# A helical minibinder against a DUF4157 domain-containing protein

A phenylalanine projects from a helix near the N-terminus of our target, a DUF4157 domain-containing protein from Candidatus Jorgensenbacteria. Around it lie a leucine-rich helical surface, some short strands and a pair of lysines. All structures and binding outcomes here are computational estimates, and none has been measured.

Target sequence: MGSRNMKKIAFVLNLPWSLAGLFYSLLMLPRNIKTDKLQFVMVLRVRRLWINEVVLRRRVRGFTLGNTILLSDVADNNTYDHEIVHVRQFMKEPFIFPLFYCFEFIKHGYQNSKYEKEAYQRTNE

Starting binder: SKLKEIKEEFKEIFDIMKKSGSPSQSKIYTTSERLFNGVMEAVFGDDDDEDKEEKLEQLEEVLEFFKEVIEDALN

Structure prediction before any mutation:
């Protein structure tokens, strides 16, 4: 029983989200597109996450949807390490993770979300 | 052309997603495919941009990875 087979199944279950992320990144005109096959991620670099920044009215360095990671041109290694944690969270609860994230965000807010605390702890430790 | 090849690879992926058997799900994926093809043509349809060939090659690698994982998971 290999965890890689379970990761392949989780990746397939996340495809609607991962494809949505890919489409979303095309709207922001990616400058670079790479795949990390070992981590099951696609990384798309854009100049600015301008749609996210308009919606949130803040600078945004990174964004994850399914197995797709978007990074702005000011993203650094800490940004990627943060976003890869969100991919792992997606993989632990395939397809349904966005509902769990939204519920946690509504109950506790961004700063107290267990999913955001996990991502920050892993990048800082 | 590379753009046509990528559209065909996306069609293969969307066809797999449509096999869920629901008629309403099939309509959603068909509409999504049409929208995707339109965006791809708008973003990459100009033949004069050399940088787009590199981006299309990178996108093709992503789609080949999707297909590889789907085939492995379903077999």

That phenylalanine is target F11. The 75-residue binder lays its third helix across F11 and the strands, while its first two helices meet the leucine-rich surface. Each mutant is built on the current lead, initially the starting design, and compared with it.

## Helix 3 around target F11 and K8

The first mutant is Y29K/F36L/F65L. In the binder, Y29 grazes target P16, F36 rests on target L26, and F65 sits among target F11, T35, K37 and F40. Predicted affinity decreases sharply, and the edits are dropped. No reliable bound arrangement emerges. Losing three aromatic rings probably costs packing, especially at the well-surrounded position 65, though no edit is isolated.

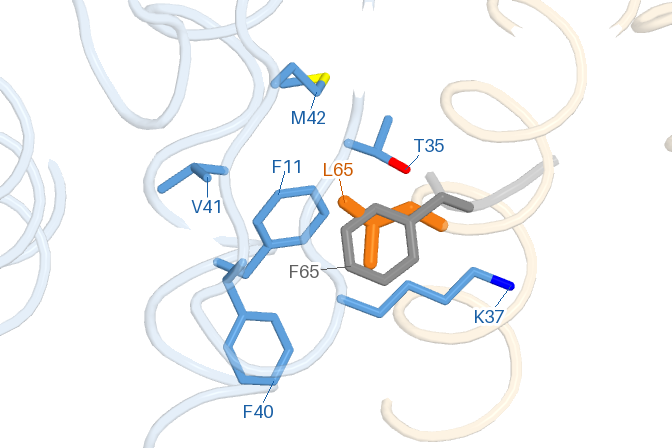
F65L beside target F11, T35, K37 and F40, with the old side chain gray, the new one orange and target residues blue. In every panel, a dashed line is a polar contact in that particular model; the text goes by what most predictions agree on, which may be fewer bonds.

V69T/A73V alters the end of helix 3, where V69 touches target K8, F11 and F40, and A73 reaches only K8. The mutant outperforms the starting design in silico and becomes the current lead. T69 gives up target F40, but V73 adds target I9 and V12. The branched valine plausibly covers nonpolar surface beyond alanine's reach, although either edit could contribute.

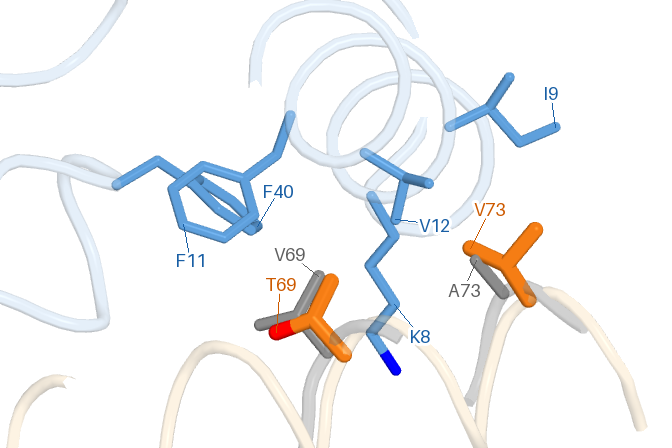
V69T/A73V with target K8, I9, F11, V12 and F40.

Next comes T69L/D72E. T69 lies against target K8 and F11, and D72 forms a salt bridge with that lysine. The pair is predicted to impair binding and is not kept. L69 regains target F40 and E72 preserves the bridge, so the contacts do not explain the loss.

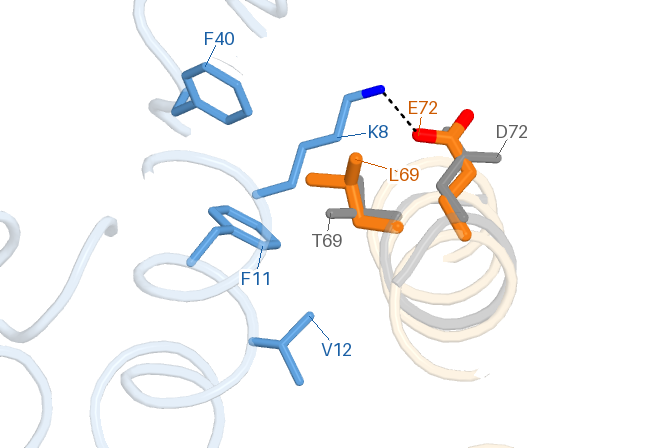
T69L/D72E with target K8, F11, V12 and F40.

In A42L/G45P/F66L, only F66 starts with steady partners: target F11, L15, L19 and M42. This combination is expected to reduce affinity, so the lead stands. L66 retains only target F11 and M42, while binder L42 and P45 make no lasting contact. Lost packing could be responsible, but so could a bulkier helix 2 residue or a proline restricting the following loop.

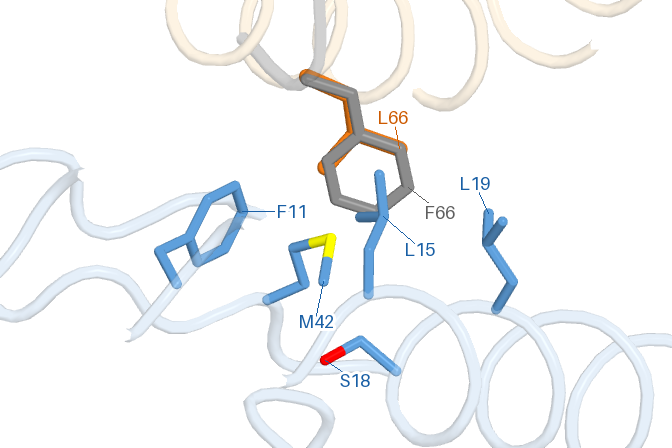
F66L with target F11, L15, L19 and M42.

F65E/T69F/I70F changes neighbouring sites on helix 3. F65 now contacts target F11, T35, K37, F40 and M42, T69 meets target K8 and F11, and I70 touches target L15. The mutant underperforms badly in silico and is discarded. Its placement is uncertain, but a carboxylate in the largely nonpolar pocket at 65 would be costly to desolvate, and the new rings may crowd the helix.

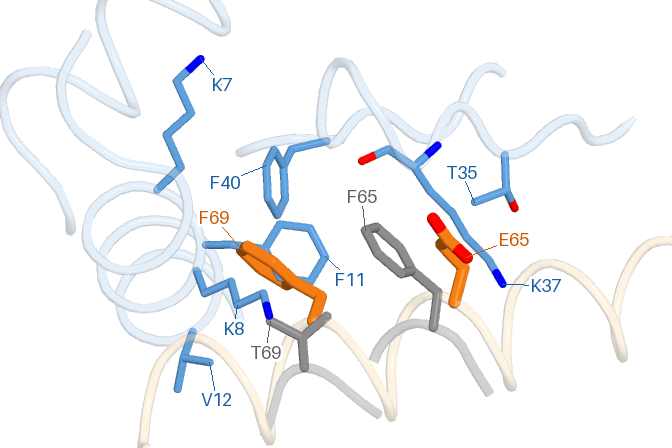
T69F and F65E, overlaid on the earlier design's pose, with target K8, F11, K37 and F40.

M17V/F65N replaces the same ring, along with a helix 1 methionine that lies on target P16 and L19. A large decrease in predicted affinity leaves the lead unchanged. There is no dependable complex to inspect. Small, polar asparagine probably fills the pocket poorly, and valine has less reach than methionine.

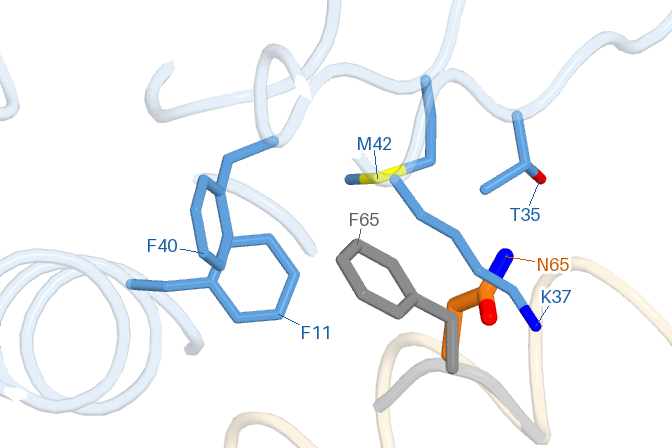
F65N, placed on the earlier design's pose, among target F11, T35, K37, F40 and M42.

## Helix 2 and the flanks of helix 3

With S32W/E68D, a helix 2 serine lacking steady contacts grows, and the glutamate paired with target K37 shortens. Predicted affinity is about the same, and neither edit is retained. W32 reaches target P16 and A20, while D68 loses the salt bridge. A gain may offset a loss, or both may matter little.

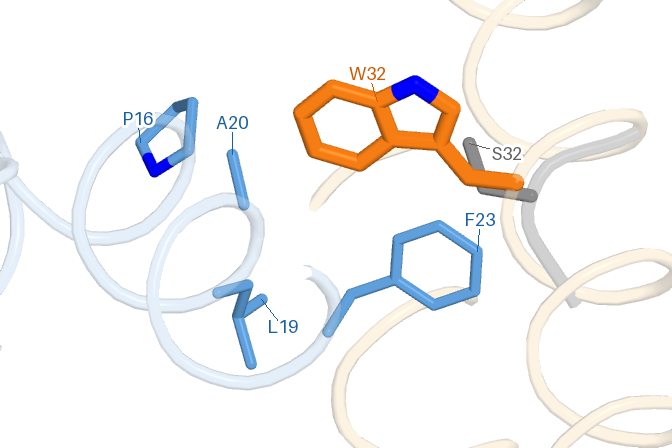
S32W with target P16, L19, A20 and F23.

V39I/E61K/V73D spans two helices. V39 brushes target L26 and L27, E61 leans on target T35, and V73 covers target K8, I9 and V12. These edits are predicted to impair binding severely and are dropped. The binder finds no convincing position. Aspartate beside the nonpolar target I9 and V12 is one suspect, and the charge reversal at binder position 61 is another.

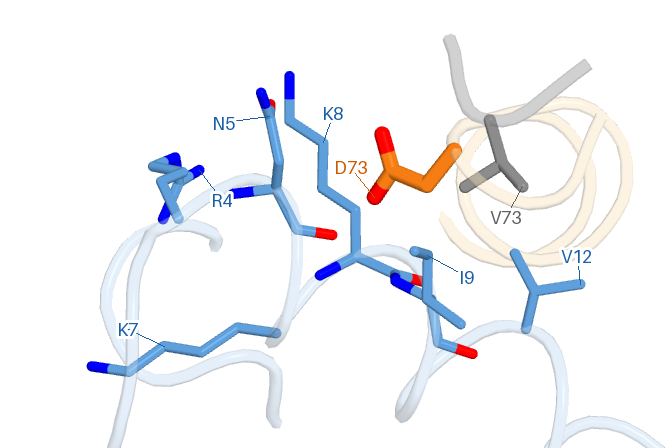
V73D, superposed on the earlier design's pose, near target K8, I9 and V12.

Q58M/D72Q edits polar contacts at opposite ends of helix 3: Q58 touches target I33 and hydrogen-bonds to its backbone, and D72 pairs with target K8. Predicted affinity decreases steeply, so the lead stays. No trustworthy pose results, but methionine cannot replace that hydrogen bond, nor glutamine the salt bridge. The lost charge may matter, though the two effects cannot be separated.

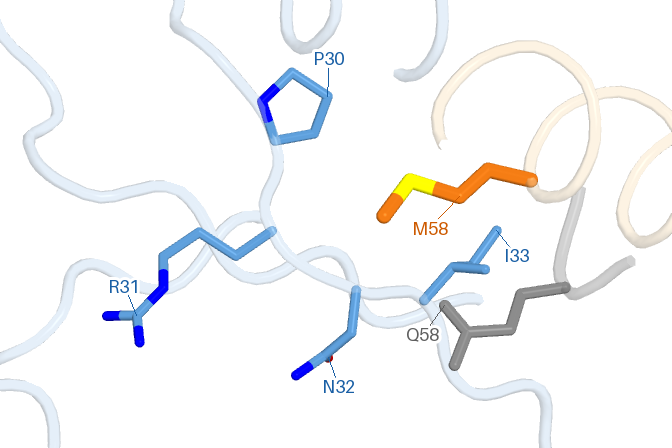
Q58M with target P30, R31, N32 and I33.

In F14I/V73Y, F14 on helix 1 has no steady partner, whereas V73 contacts target K8, I9 and V12. The mutant underperforms in silico and is set aside. Y73 keeps target I9 and V12 but loses K8, and I14 remains out of contact. Tyrosine may be too bulky here, or the helix 1 edit may disturb the binder's own packing.

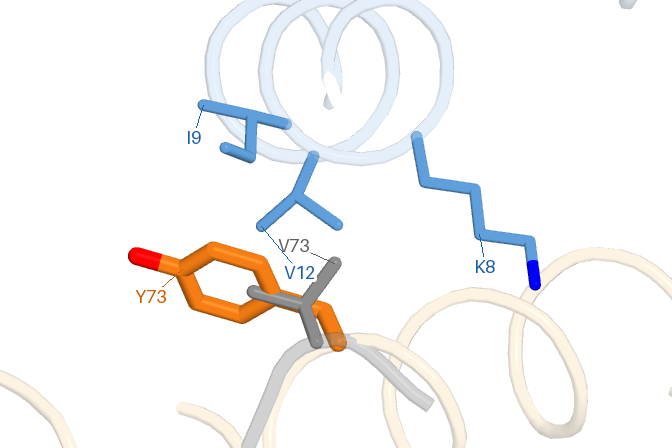
V73Y with target K8, I9 and V12.

## The middle of helix 3

F65T/F66S removes adjacent rings that share target F11 and M42. F65 also meets target T35, K37 and F40, and F66 meets target L15 and L19. The pair is expected to reduce affinity greatly and is not carried forward. No reliable complex forms in the prediction, presumably because two small hydroxyl side chains leave much of this hydrophobic surface uncovered.

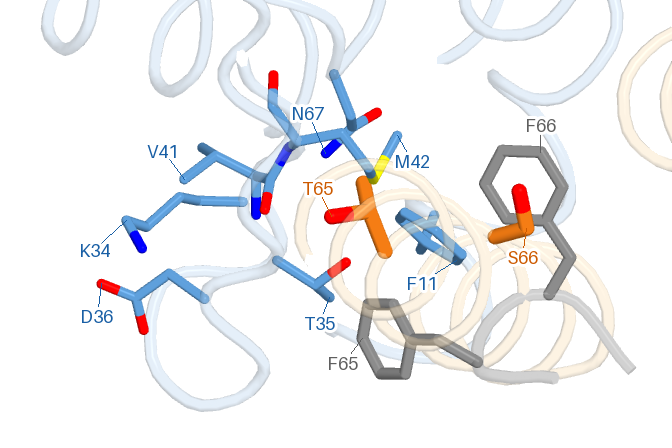
F65T/F66S, laid onto the earlier design's pose, with target F11, T35, V41 and M42.

F65I/E68D/D72W makes the pocket residue aliphatic and alters the acids that pair with target K37 and K8. In silico it underperforms the current lead by a wide margin, and it is dropped. The new contacts cannot be assigned. Isoleucine may be a poor substitute for a flat ring, but disrupted salt bridges could equally account for the result.

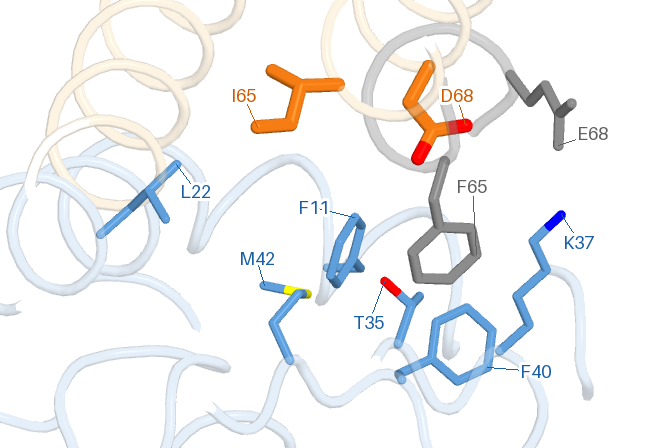
F65I and E68D, overlaid on the earlier design's pose, with target F11, T35, K37 and F40.

## The target loop at L29 and P30

F36V/V43I/I70T changes residues that touch target F23, L29 and L15, respectively. Predicted affinity hardly moves, and the lead is kept. V36 still meets target F23, I43 adds target L26, and T70 switches to target V12. These positions seem fairly accommodating, at least in combination.

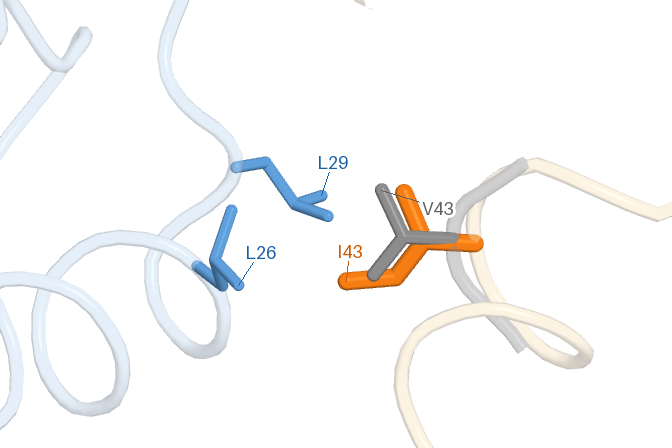
V43I with target L26 and L29.

K55I/Q58V/E71L replaces three polar residues on helix 3. K55 skims target P30, R31 and I33, Q58 hydrogen-bonds to the target I33 backbone, and E71 has no steady partner. Predicted affinity increases greatly, making this the current lead. I55 settles against target L29 and P30, V58 covers target P30, N32 and I33, and L71 stays off the interface.

Elsewhere, binder Y29, L59 and E61 gain target L19, L26 and I33, respectively, while T69 loses target K8 and V73 loses target I9. Nonpolar packing on the loop, with some reseating of the binder, is a likely explanation, but no single edit can take the credit.

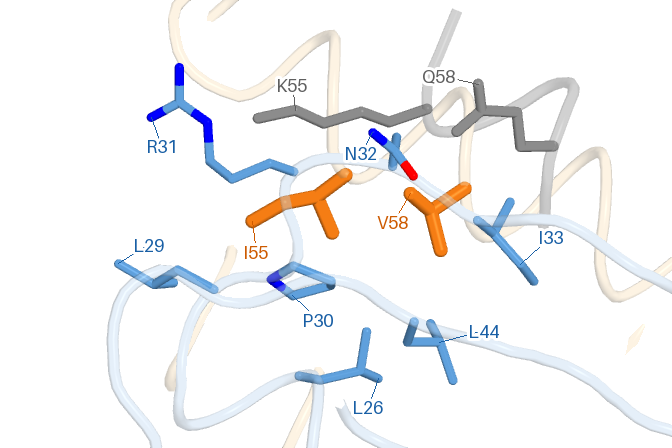
Q58V and K55I with target L29, P30, N32 and I33.

S32Y/V58Q enlarges a serine that just reaches target F23 and restores glutamine where V58 covers target P30, N32 and I33. The mutant roughly matches the current lead in silico and is not adopted. Q58 recovers its backbone hydrogen bond, and Y32 touches target P16 and L19 while bonding to the P16 backbone. Binder I55 trades target L29 for R31 and I33, binder F44 replaces V43 on target L26, and binder I28 loses target P16. Valine at 58 therefore looks dispensable, unless the tyrosine compensates for it.

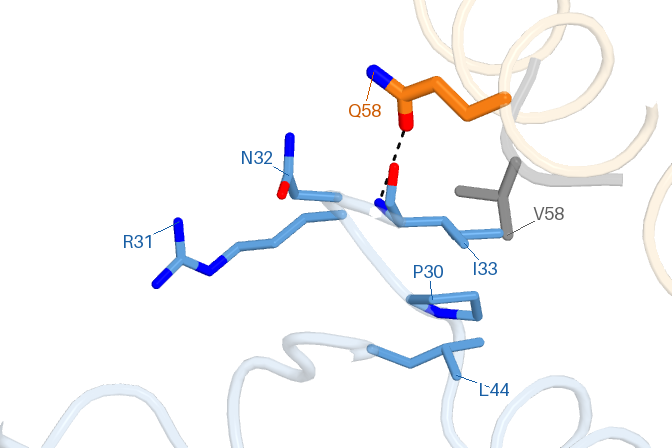
V58Q with target P30, R31, N32 and I33.

## Around target F23 and F11

L3K/S32L/F66L involves all three helices. L3 has no steady target contact, S32 grazes target F23, and F66 lies on target F11, L15, L19 and M42. Together the edits are predicted to improve binding, and the mutant becomes the current lead. L32 spans target P16 and F23, K3 stays clear, and L66 keeps only target F11. Binder Y29 also loses target L19, and F65 loses target V41.

F66L sheds contacts here as it did in the earlier, unfavorable combination, so its company or the changed background probably makes the difference. The new packing by L32 is the most visible candidate.

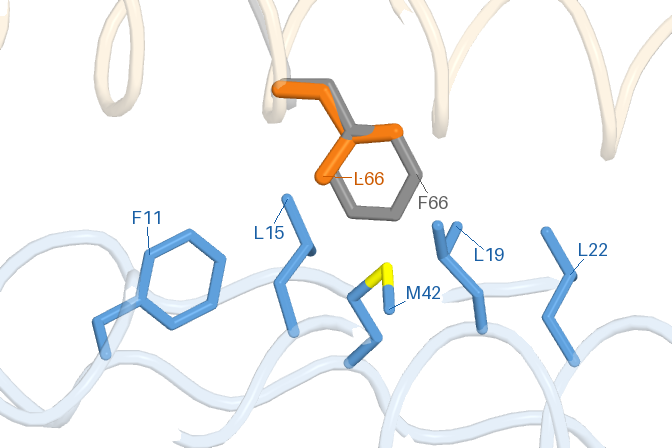
F66L with target F11, L15, L19, L22 and M42.

In F36W/F65Y/T69Q, F36 starts on target F23, F65 in its pocket of target F11, T35, K37, F40 and M42, and T69 on target F11. No appreciable change in affinity is predicted, and the lead stands. W36 stays on target F23. Y65 loses target F40 but hydrogen-bonds to the target V41 backbone, while Q69 adds F40 and a bond to the target K37 backbone. Tyrosine probably preserves the ring packing, and the new hydrogen bonds may only repay the cost of shedding water.

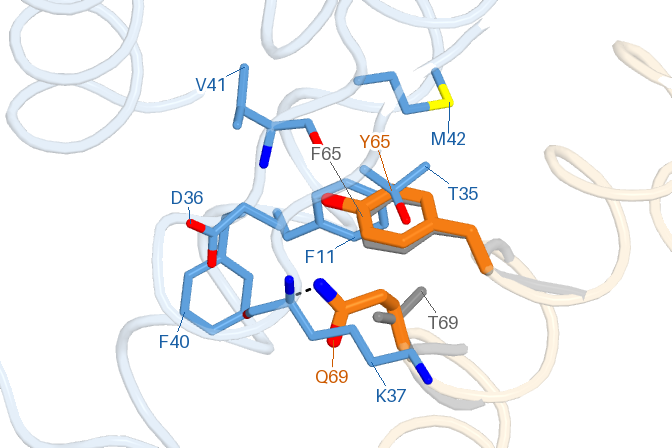
F65Y and T69Q with target F11, K37, F40, V41 and M42.

## The interface as a whole

The best design carries L3K/S32L/K55I/Q58V/F66L/V69T/E71L/A73V. It far outperforms the starting design in silico, and its interface is predicted with confidence.

Final binder: SKKKEIKEEFKEIFDIMKKSGSPSQSKIYTTLERLFNGVMEAVFGDDDDEDKEEILEVLEEVLEFLKETILDVLN

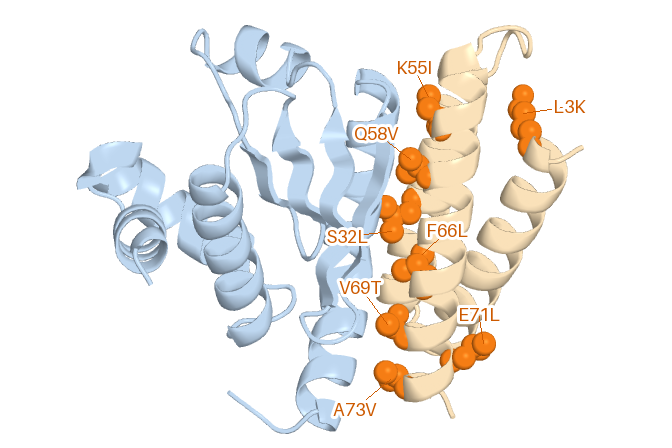
The final complex, with the target pale blue, the binder pale orange and side chains that differ from the start as orange spheres.

The predictions favor an interface carried by helix 3, with an aromatic ring at binder position 65 against target F11 and M42. Phenylalanine or tyrosine serves there. Every mutant without that ring fares far worse, although each has other edits too. The favored design also places a compact hydrophobe at 73 against target V12, isoleucine at 55 on target L29 and P30, and leucine at 32 between target P16 and F23. These preferences all come from combined edits.

Binder position 58 accepts valine or glutamine, 66 can take leucine in a suitable background, and 36, 43 and 70 allow some variation. Threonine or glutamine suits 69. Aspartate at 72, paired with target K8, looks worth keeping, since every mutant replacing it loses predicted affinity, whereas the bridge from E68 to target K37 seems less important. The predictions argue against non-aromatic residues at 65, small polar residues at 65 and 66 together, and an acid or bulky ring at 73.